User: The target is a CENP-V/GFA domain-containing protein from Alphaproteobacteria: MALRSLWVIVEGEFITRIITMDLTGGCACAAIRYQISVAGGEVADYCHCRQCQLVSGAPVSAWVQVKPERFRLTRGVAKAYQSSADATRWFCETCGSQLYMTDAAAKSVGVTLATLDLPYIMPPTVHGWYSERIDWFTLADDLPRYLHSPPYDE

The starting design is a 70-residue minibinder: GRWLSPKTVRRKMEKARRIVRAVREGKPVPRRDLIIAFSFLLRTLKREEDEDLKAEIVELLEVIGEKLAE

Folding the sequences together gives this model.
């Protein structure tokens, strides 16, 4: 983890410092590595959708949503699976790890939260696609549950 | 989209204040606890509208950030 700070002037004589964290992650076999930069407004979410279930083999996935300019690969090249007309899921062809998802509209990159080196640093705050939750799987938290996509523009 | 409940925010703010006090007193704080508090404060700063609380959050971030850079 690396810390960076930016200075922003707000409300005349008031100066507000913007601080970012550089977070690293990668696949199970280390063939692919990446970095994201987070400023705090990013949303981490649980996704209960059927596609996430099928691709991962788990009842739920967790994500950190970042702007595309805040994501880069630092080692290796991930393989593409175009899961819909507008979404591509990127994985390690050697070990199978699901790493990130890109949107054709170029609005965000979703990084699989559990592939971060420090997965505890960005806990989810919302559940998305709760309408597709597997009935026997329930998390005991009081976070908001959206039937479909949660708002990501915080 | 609601961030966290006000009760959860208050509880985590109190923990962050205790962590910063321990750092200022030279007491050991596990690096994991510093990182968790830093992330919470950064994410809360982006969602908080109270200017006095925002100023406090920035101060707490600076103390924890400096400690993490050691």
């Amino acid at each position: 983890m690396a810390l960076r700070s930016l200075w922003v002037i707000v409300e005349g004589e008031f100066i507000t410092r913007i601080i970012t964290m550089d977070l690293t992650g990668g696949c199970a076999c280390a063939a692919i590595r990446y970095q994201i930069s987070v400023a705090g407004g990013e949303v981490a979410d649980y996704c209960h959708c059927r596609q996430c279930q099928l691709v991962s083999g788990a009842p739920v996935s967790a994500w950190v949503q970042v702007k595309p300019e805040r994501f880069r690969l630092t080692r290796g090249v991930a393989k593409a699976y175009q899961s819909s007309a507008d979404a591509t899921r990127w994985f390690c062809e050697t070990c199978g790890s699901q790493l990130y998802m890109t949107d054709a509209a170029a609005k965000s990159v979703g990084v699989t939260l559990a592939t971060l080196d420090l997965p505890y640093i960005m806990p989810p705050t919302v559940h998305g696609w709760y309408s597709e939750r597997i009935d026997w799987f329930t998390l005991a938290d009081d976070l908001p549950r959206y039937l479909h996509s949660p708002p990501y523009d915080e | 989209g609601r961030w966290l409940s006000p009760k959860t925010v208050r509880r985590k703010m109190e923990k962050a204040r205790r962590i910063v006090r321990a750092v200022r007193e030279g007491k050991p704080v596990p690096r994991r606890d510093l990182i968790i508090a830093f992330s919470f404060l950064l994410r809360t700063l982006k969602r908080e509208e109270d200017e006095d609380l925002k100023a406090e959050i920035v101060e707490l971030l600076e103390v924890i950030g400096e400690k993490l850079a050691e």

Where do they meet?

Advisor: Every structure and binding outcome here is computed, not measured. The binder's second helix lies across target Ile19, Met21 and two target loops, Ala39 to Glu42 and Tyr120 to Pro123. Its third helix reaches target Met1, Leu3 and Arg17, while Trp3 in its opening loop rests on target Thr125. Each round is compared with the parent, the best design so far.

User: Is Trp3Asn/Arg43Met likely to hurt the interaction?

Advisor: Yes, it is predicted to hurt badly. In the parent, Trp3 leans on target Thr125, and Arg43 in the second helix lies against target Gly40 and Met122 while hydrogen-bonding to the Pro123 backbone. Asparagine offers less surface, and methionine's side chain cannot donate that bond. The variant has no reliable placement, however, and either replacement could be responsible.

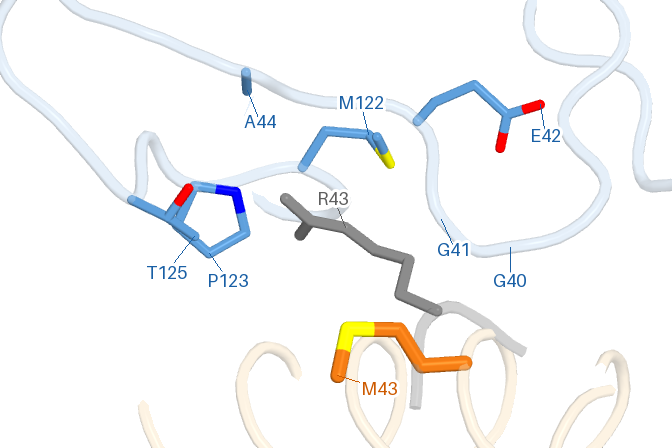
Arg43Met near target Gly40, Met122 and Pro123, with the old side chain gray, the new one orange and target residues blue. These views use one predicted model apiece and draw its polar contacts as dashes; some don't hold up in repeat predictions, and the text doesn't count them.

User: Does Ile36Phe retain, exceed or fall short of the parent's binding?

Advisor: It falls far short in the prediction. Binder Ile36, on the second helix, sits against target Tyr120. A rigid phenyl ring may be too bulky there, though no dependable bound structure emerges to confirm a clash.

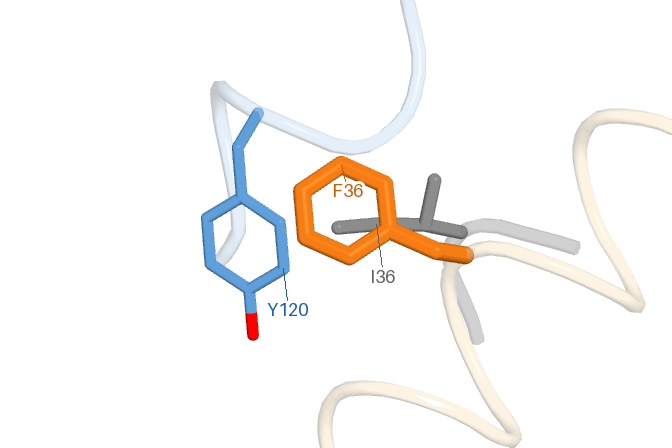
Ile36Phe beside target Tyr120.

User: Gly1Ser/Ile35Glu: keep or toss?

Advisor: Keep; predicted binding improves greatly, and this becomes the parent. On the second helix, Ile35 touches target Met1 and Ile121. Glu35 still touches Met1 and hydrogen-bonds to target Tyr120, suggesting that this spot suits a carbon stem with a polar tip. At the binder's terminus, Gly1 grazes target Glu154, whereas Ser1 has no stable partner. The contacts point toward Glu35, but the round does not separate the two.

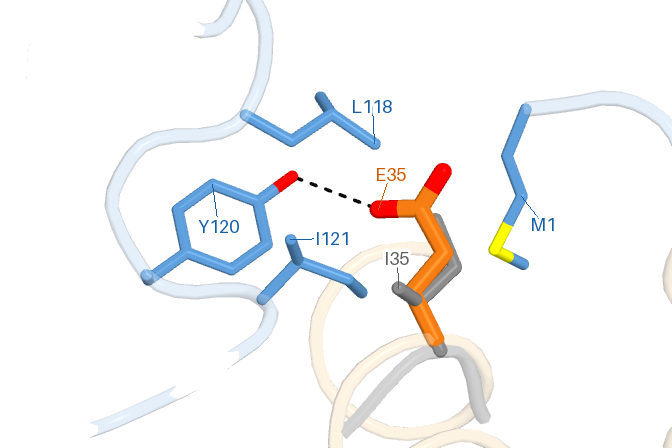
Ile35Glu among target Met1, Tyr120 and Ile121.

User: Does Arg43Asn/Leu61Trp favor or disfavor binding?

Advisor: It strongly disfavors predicted binding. Asparagine is probably too short to reproduce binder Arg43's bond to the target Pro123 backbone. On the third helix, Leu61 only brushes target Ile19, and tryptophan adds considerable bulk. With the variant's position uncertain, lost reach and crowding both remain possible.

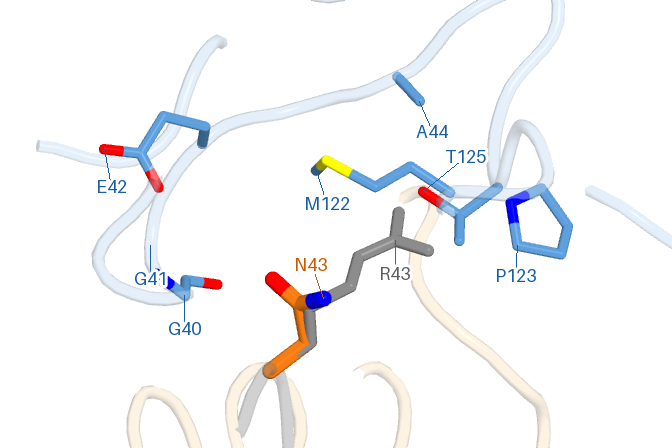
Arg43Asn, overlaid on the parent's pose, near target Gly40, Met122 and Pro123.

User: Does Trp3Tyr/Phe38Ile bind more tightly than the parent?

Advisor: No, modelled binding is much weaker. Phe38, on the second helix, covers a hydrophobic patch of target Leu3, Ile19 and Met21, which isoleucine may be too small to span. Tyrosine also shrinks the ring available to target Thr125. The variant cannot be placed reliably, and neither replacement can be singled out.

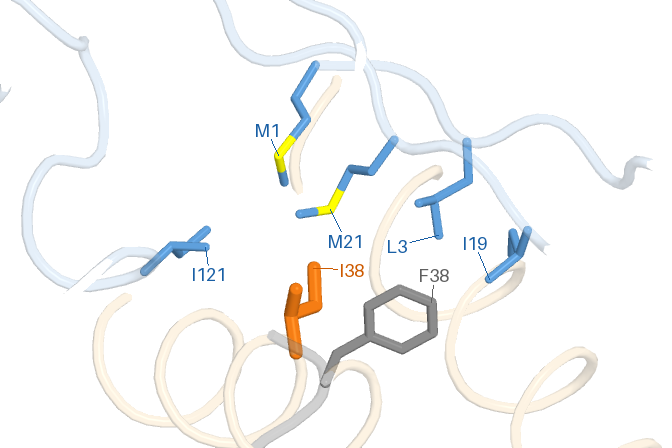
Phe38Ile facing target Leu3, Ile19 and Met21.

User: Is Ser1Met/Arg2Asn likely to hurt?

Advisor: No, the predicted interaction stays about the same, so the parent stands. In the opening loop, Arg2 rests on target Pro151, while Asn2 instead hydrogen-bonds to target Tyr146, plausibly an even trade. Neither residue at binder position 1 holds a lasting contact. Elsewhere, binder Glu62 gains packing against target Arg17.

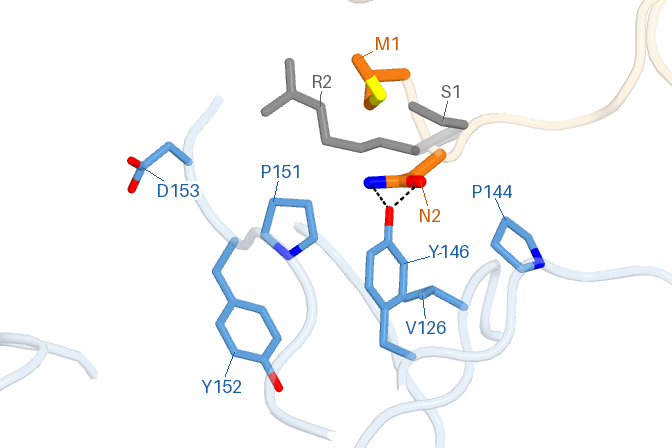
Ser1Met/Arg2Asn near target Tyr146 and Pro151.

User: Does Arg2His/Glu35Trp/Leu42Val match, exceed or fall short of the parent?

Advisor: Its computed binding falls far short. Three contact points change together: Arg2 on target Pro151, Glu35 on target Met1 and Tyr120, and second-helix Leu42 on target Ile19, Met21, Ala39 and Gly40. Tryptophan lacks glutamate's hydrogen-bond acceptors, and valine is shorter than leucine and less suited to helices. No trustworthy arrangement emerges to show which matters.

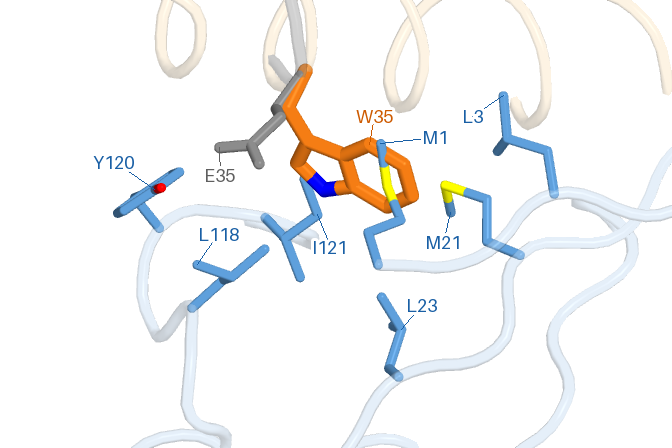
Glu35Trp, overlaid on the parent's pose, near target Met1, Tyr120 and Ile121.

User: Arg47Ala: keep or toss?

Advisor: Toss; predicted binding worsens. Arg47, at the end of the second helix, hydrogen-bonds to the backbone of target Gly40, Gly41 and Glu42. Glycine-rich loops leave their backbone accessible, which probably suits arginine's long reach and multiple donors. Alanine makes no lasting contact. Binder Leu4 also leaves target Thr125, although binder Arg2 picks up target Tyr152.

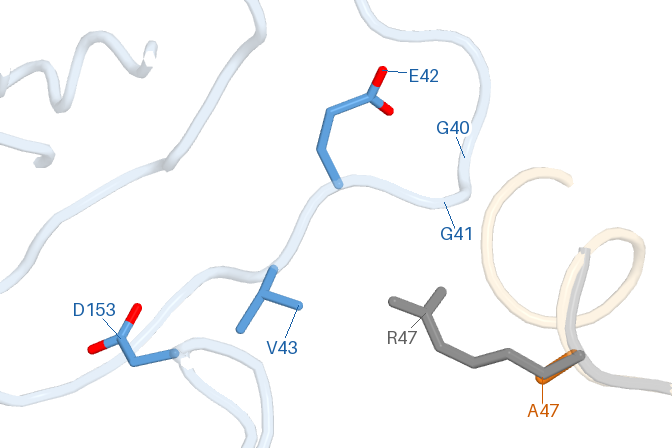
Arg47Ala beside target Gly40, Gly41 and Glu42.

User: Comment on whether Ser1Gly/Arg2Gly/Leu53Glu favors binding.

Advisor: It neither helps nor harms in the prediction, and is not carried forward. Arg2's contact with target Pro151 disappears, but Gly2 bonds through its backbone to target Thr125, perhaps compensating, and Gly1 skims target Tyr146. Position 53, on the third helix, has no consistent target partner as either leucine or glutamate.

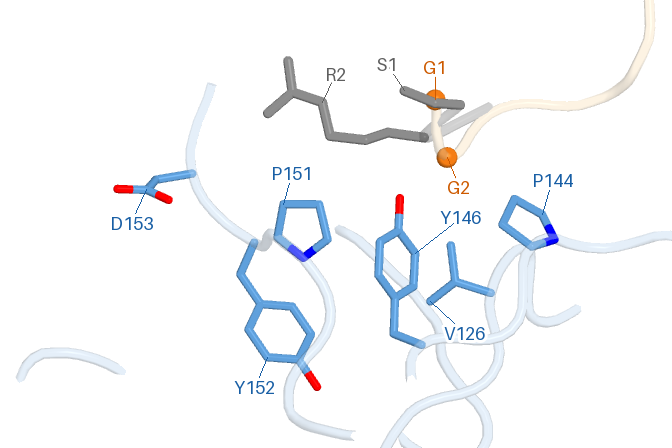
Ser1Gly/Arg2Gly near target Val126, Tyr146 and Pro151.

User: Is Trp3Leu/Glu35Trp a tighter binder than the parent?

Advisor: No, it is expected to be far weaker. It removes both the ring that meets target Thr125 and the carboxylate that bonds to target Tyr120, and its placement is unresolved. Both variants carrying binder Trp35 fare poorly, but each has other replacements that could explain this.

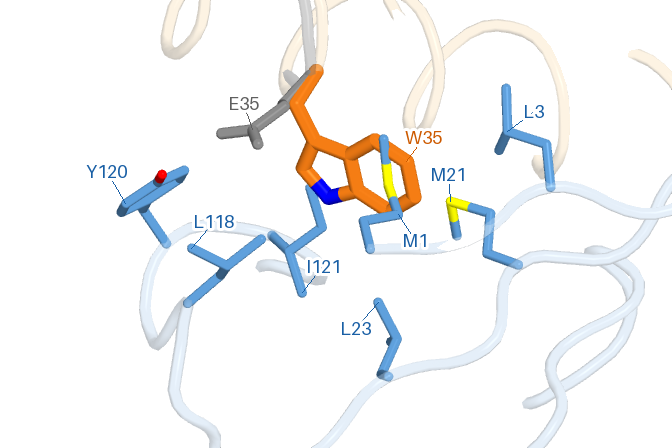
Glu35Trp, superimposed on the parent's pose, with target Met1, Leu118 and Tyr120.

User: Would Arg43Tyr hurt the interaction?

Advisor: Yes, the predicted loss is large. Tyr43 still touches target Gly40 and Met122 and adds packing and a hydrogen bond with Glu42, but the bond to the Pro123 backbone is gone. Binder Leu4 also loses target Thr125, and binder Lys46 loses target Ala39 and Gly41. This single replacement suggests that flexible arginine fits between the two target loops in a way a stiff ring cannot.

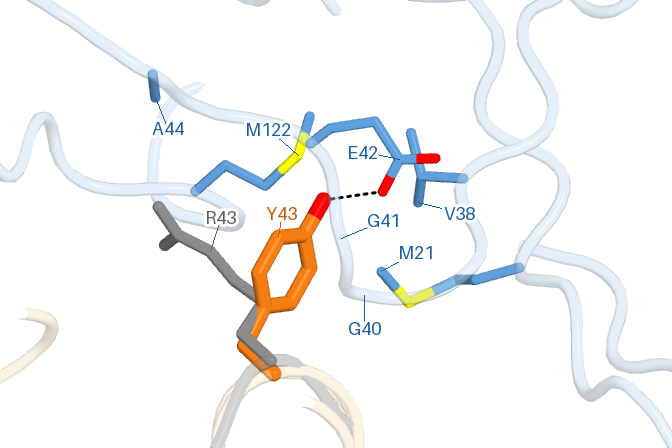
Arg43Tyr among target Gly40, Glu42 and Met122.

User: Determine whether Arg2Leu retains, exceeds or falls short of the parent's binding.

Advisor: It is predicted to exceed it, and becomes the parent. Where Arg2 touches only target Pro151, Leu2 nestles against Val126, Pro151 and Tyr152, and its backbone bonds to target Thr125. Binder Glu62 also gains packing on target Arg17. Since Gly2 makes a backbone bond to Thr125 in a variant that gains nothing, leucine's hydrophobic packing is the likelier explanation.

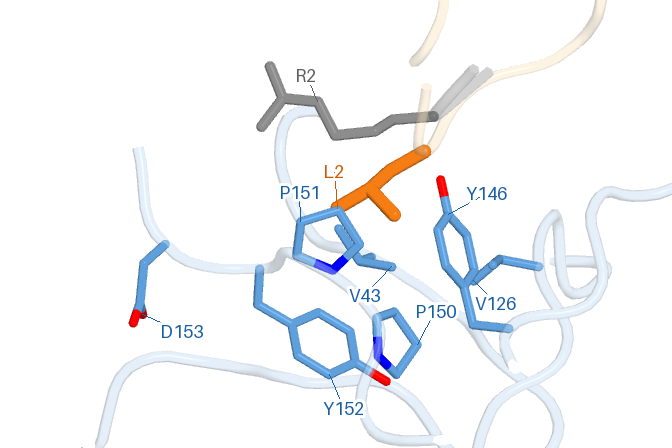
Arg2Leu near target Val126, Pro151 and Tyr152.

User: Leu2Asn/Ser39Met/Lys46Val: keep or toss?

Advisor: Keep; computed binding improves, making this the parent. In the middle of the second helix, Ser39 touches target Met21 and Ile121 and bonds to the latter's backbone. Met39 gives up that bond but reaches target Met21, Leu23, Val38, Ile121 and Met122, apparently filling a hydrophobic pocket.

Asn2 keeps the backbone bond to target Thr125 and the Pro151 contact, exchanges target Val126 and Tyr152 for Val43 and Glu154, and adds a bond to the Pro151 backbone. The backbones of binder Ser1 and Asn2 both bond to target Glu154.

Further along the second helix, Val46 touches only target Gly40, where Lys46 spans Ala39 to Gly41. Binder Leu42 loses target Met21, while binder Leu68 gains target Met1. The improvement belongs to the three replacements together.

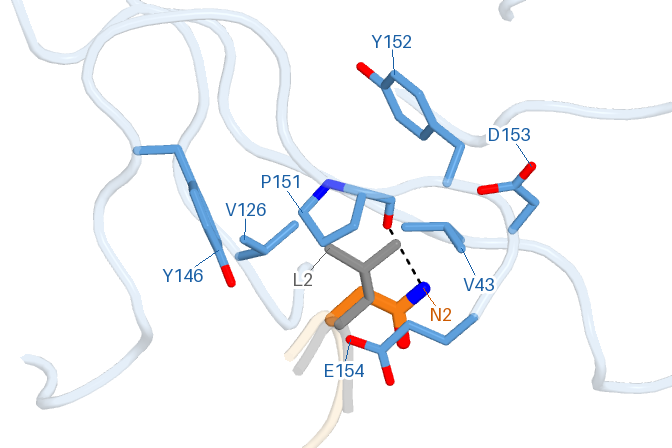
Leu2Asn near target Val43, Pro151 and Glu154.

User: Does Trp3Gln favor or disfavor binding?

Advisor: It heavily disfavors modelled binding. Trp3 lies on target Thr125, while Gln3 finds no stable partner. Binder Ser1 and Asn2 lose their backbone bonds to target Glu154, and Asn2 trades packing on target Pro151 for Val126. The broad indole ring may therefore hold the whole opening loop in place.

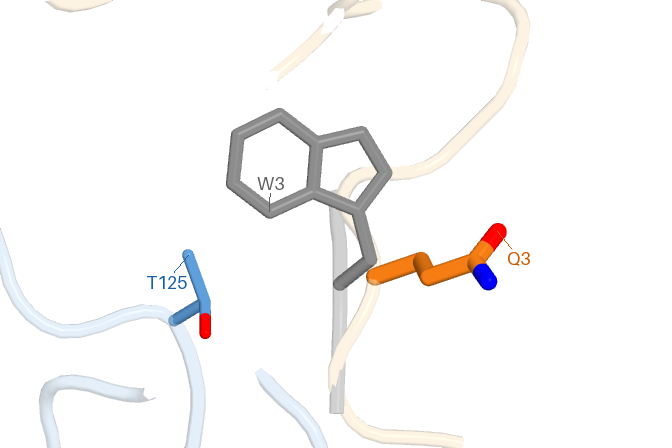
Trp3Gln beside target Thr125.

User: Does Asn2Thr/Glu14Ala/Glu48Thr bind more tightly?

Advisor: No, predicted binding is essentially unchanged, and the parent stays. Thr2 preserves the packing on target Val43 and Pro151 and the backbone bond to Thr125, so Asn2's additional bonds may be dispensable. Binder positions 14, in the first helix, and 48, in a loop, make no persistent target contact before or after.

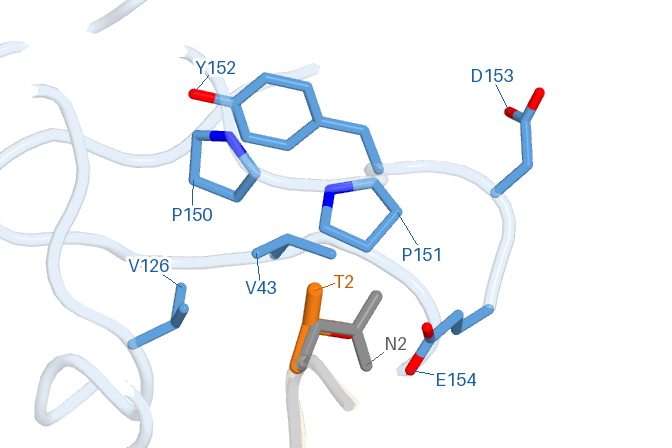
Asn2Thr near target Val43, Pro151 and Glu154.

User: Is Met39His/Arg47Ser likely to hurt?

Advisor: Yes, severely, according to the prediction. His39 touches target Ile121 and Met122 and bonds to the Ile121 backbone, but loses methionine's contacts with target Met21, Leu23 and Val38. Ser47 drops arginine's bonds to the target's Gly40 to Glu42 loop. The binder shifts, with Ser1 losing target Tyr146 and Glu154, and Asn2 losing target Val43. Arg47Ala suggests that removing the arginine explains part of this, and a polar ring in the hydrophobic pocket may add to it.

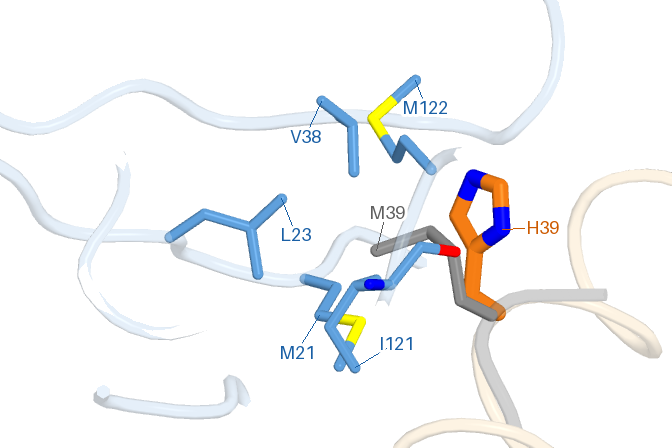
Met39His among target Met21, Leu23, Val38, Ile121 and Met122.

User: Which design comes out best overall?

Advisor: The one carrying Gly1Ser/Arg2Asn/Ile35Glu/Ser39Met/Lys46Val, which has a confidently modelled interface and is predicted to bind far better than the start: SNWLSPKTVRRKMEKARRIVRAVREGKPVPRRDLEIAFMFLLRTLVREEDEDLKAEIVELLEVIGEKLAE

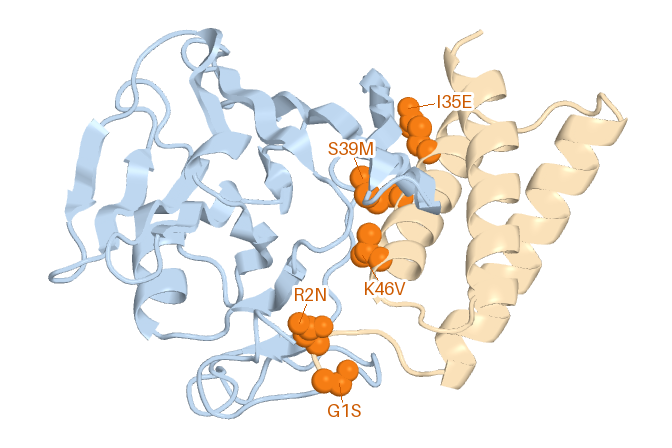
The final complex, with the target pale blue, the binder pale orange and side chains that differ from the start as orange spheres.

User: What does this target want from a binder?

Advisor: The predictions favor a helix with a hydrophobic face and polar anchors. In the best design, binder Phe38, Met39 and Leu42 cover the nonpolar surface around target Ile19, Met21 and Ile121, while Ile36 and a hydrogen-bonding Glu35 meet target Tyr120. Support for positions 35, 38, 39 and 42 comes only from combined replacements. Single replacements support arginines at 43 and 47 to reach the target's loop backbones, tryptophan at 3 against target Thr125, and leucine over arginine at 2, where asparagine and threonine also appear in well-ranked designs.

The predictions argue against phenylalanine at 36, tyrosine at 43, a short side chain at 47 and giving up Trp3. Binder positions 1, 14, 48 and 53 appear tolerant of the replacements tried.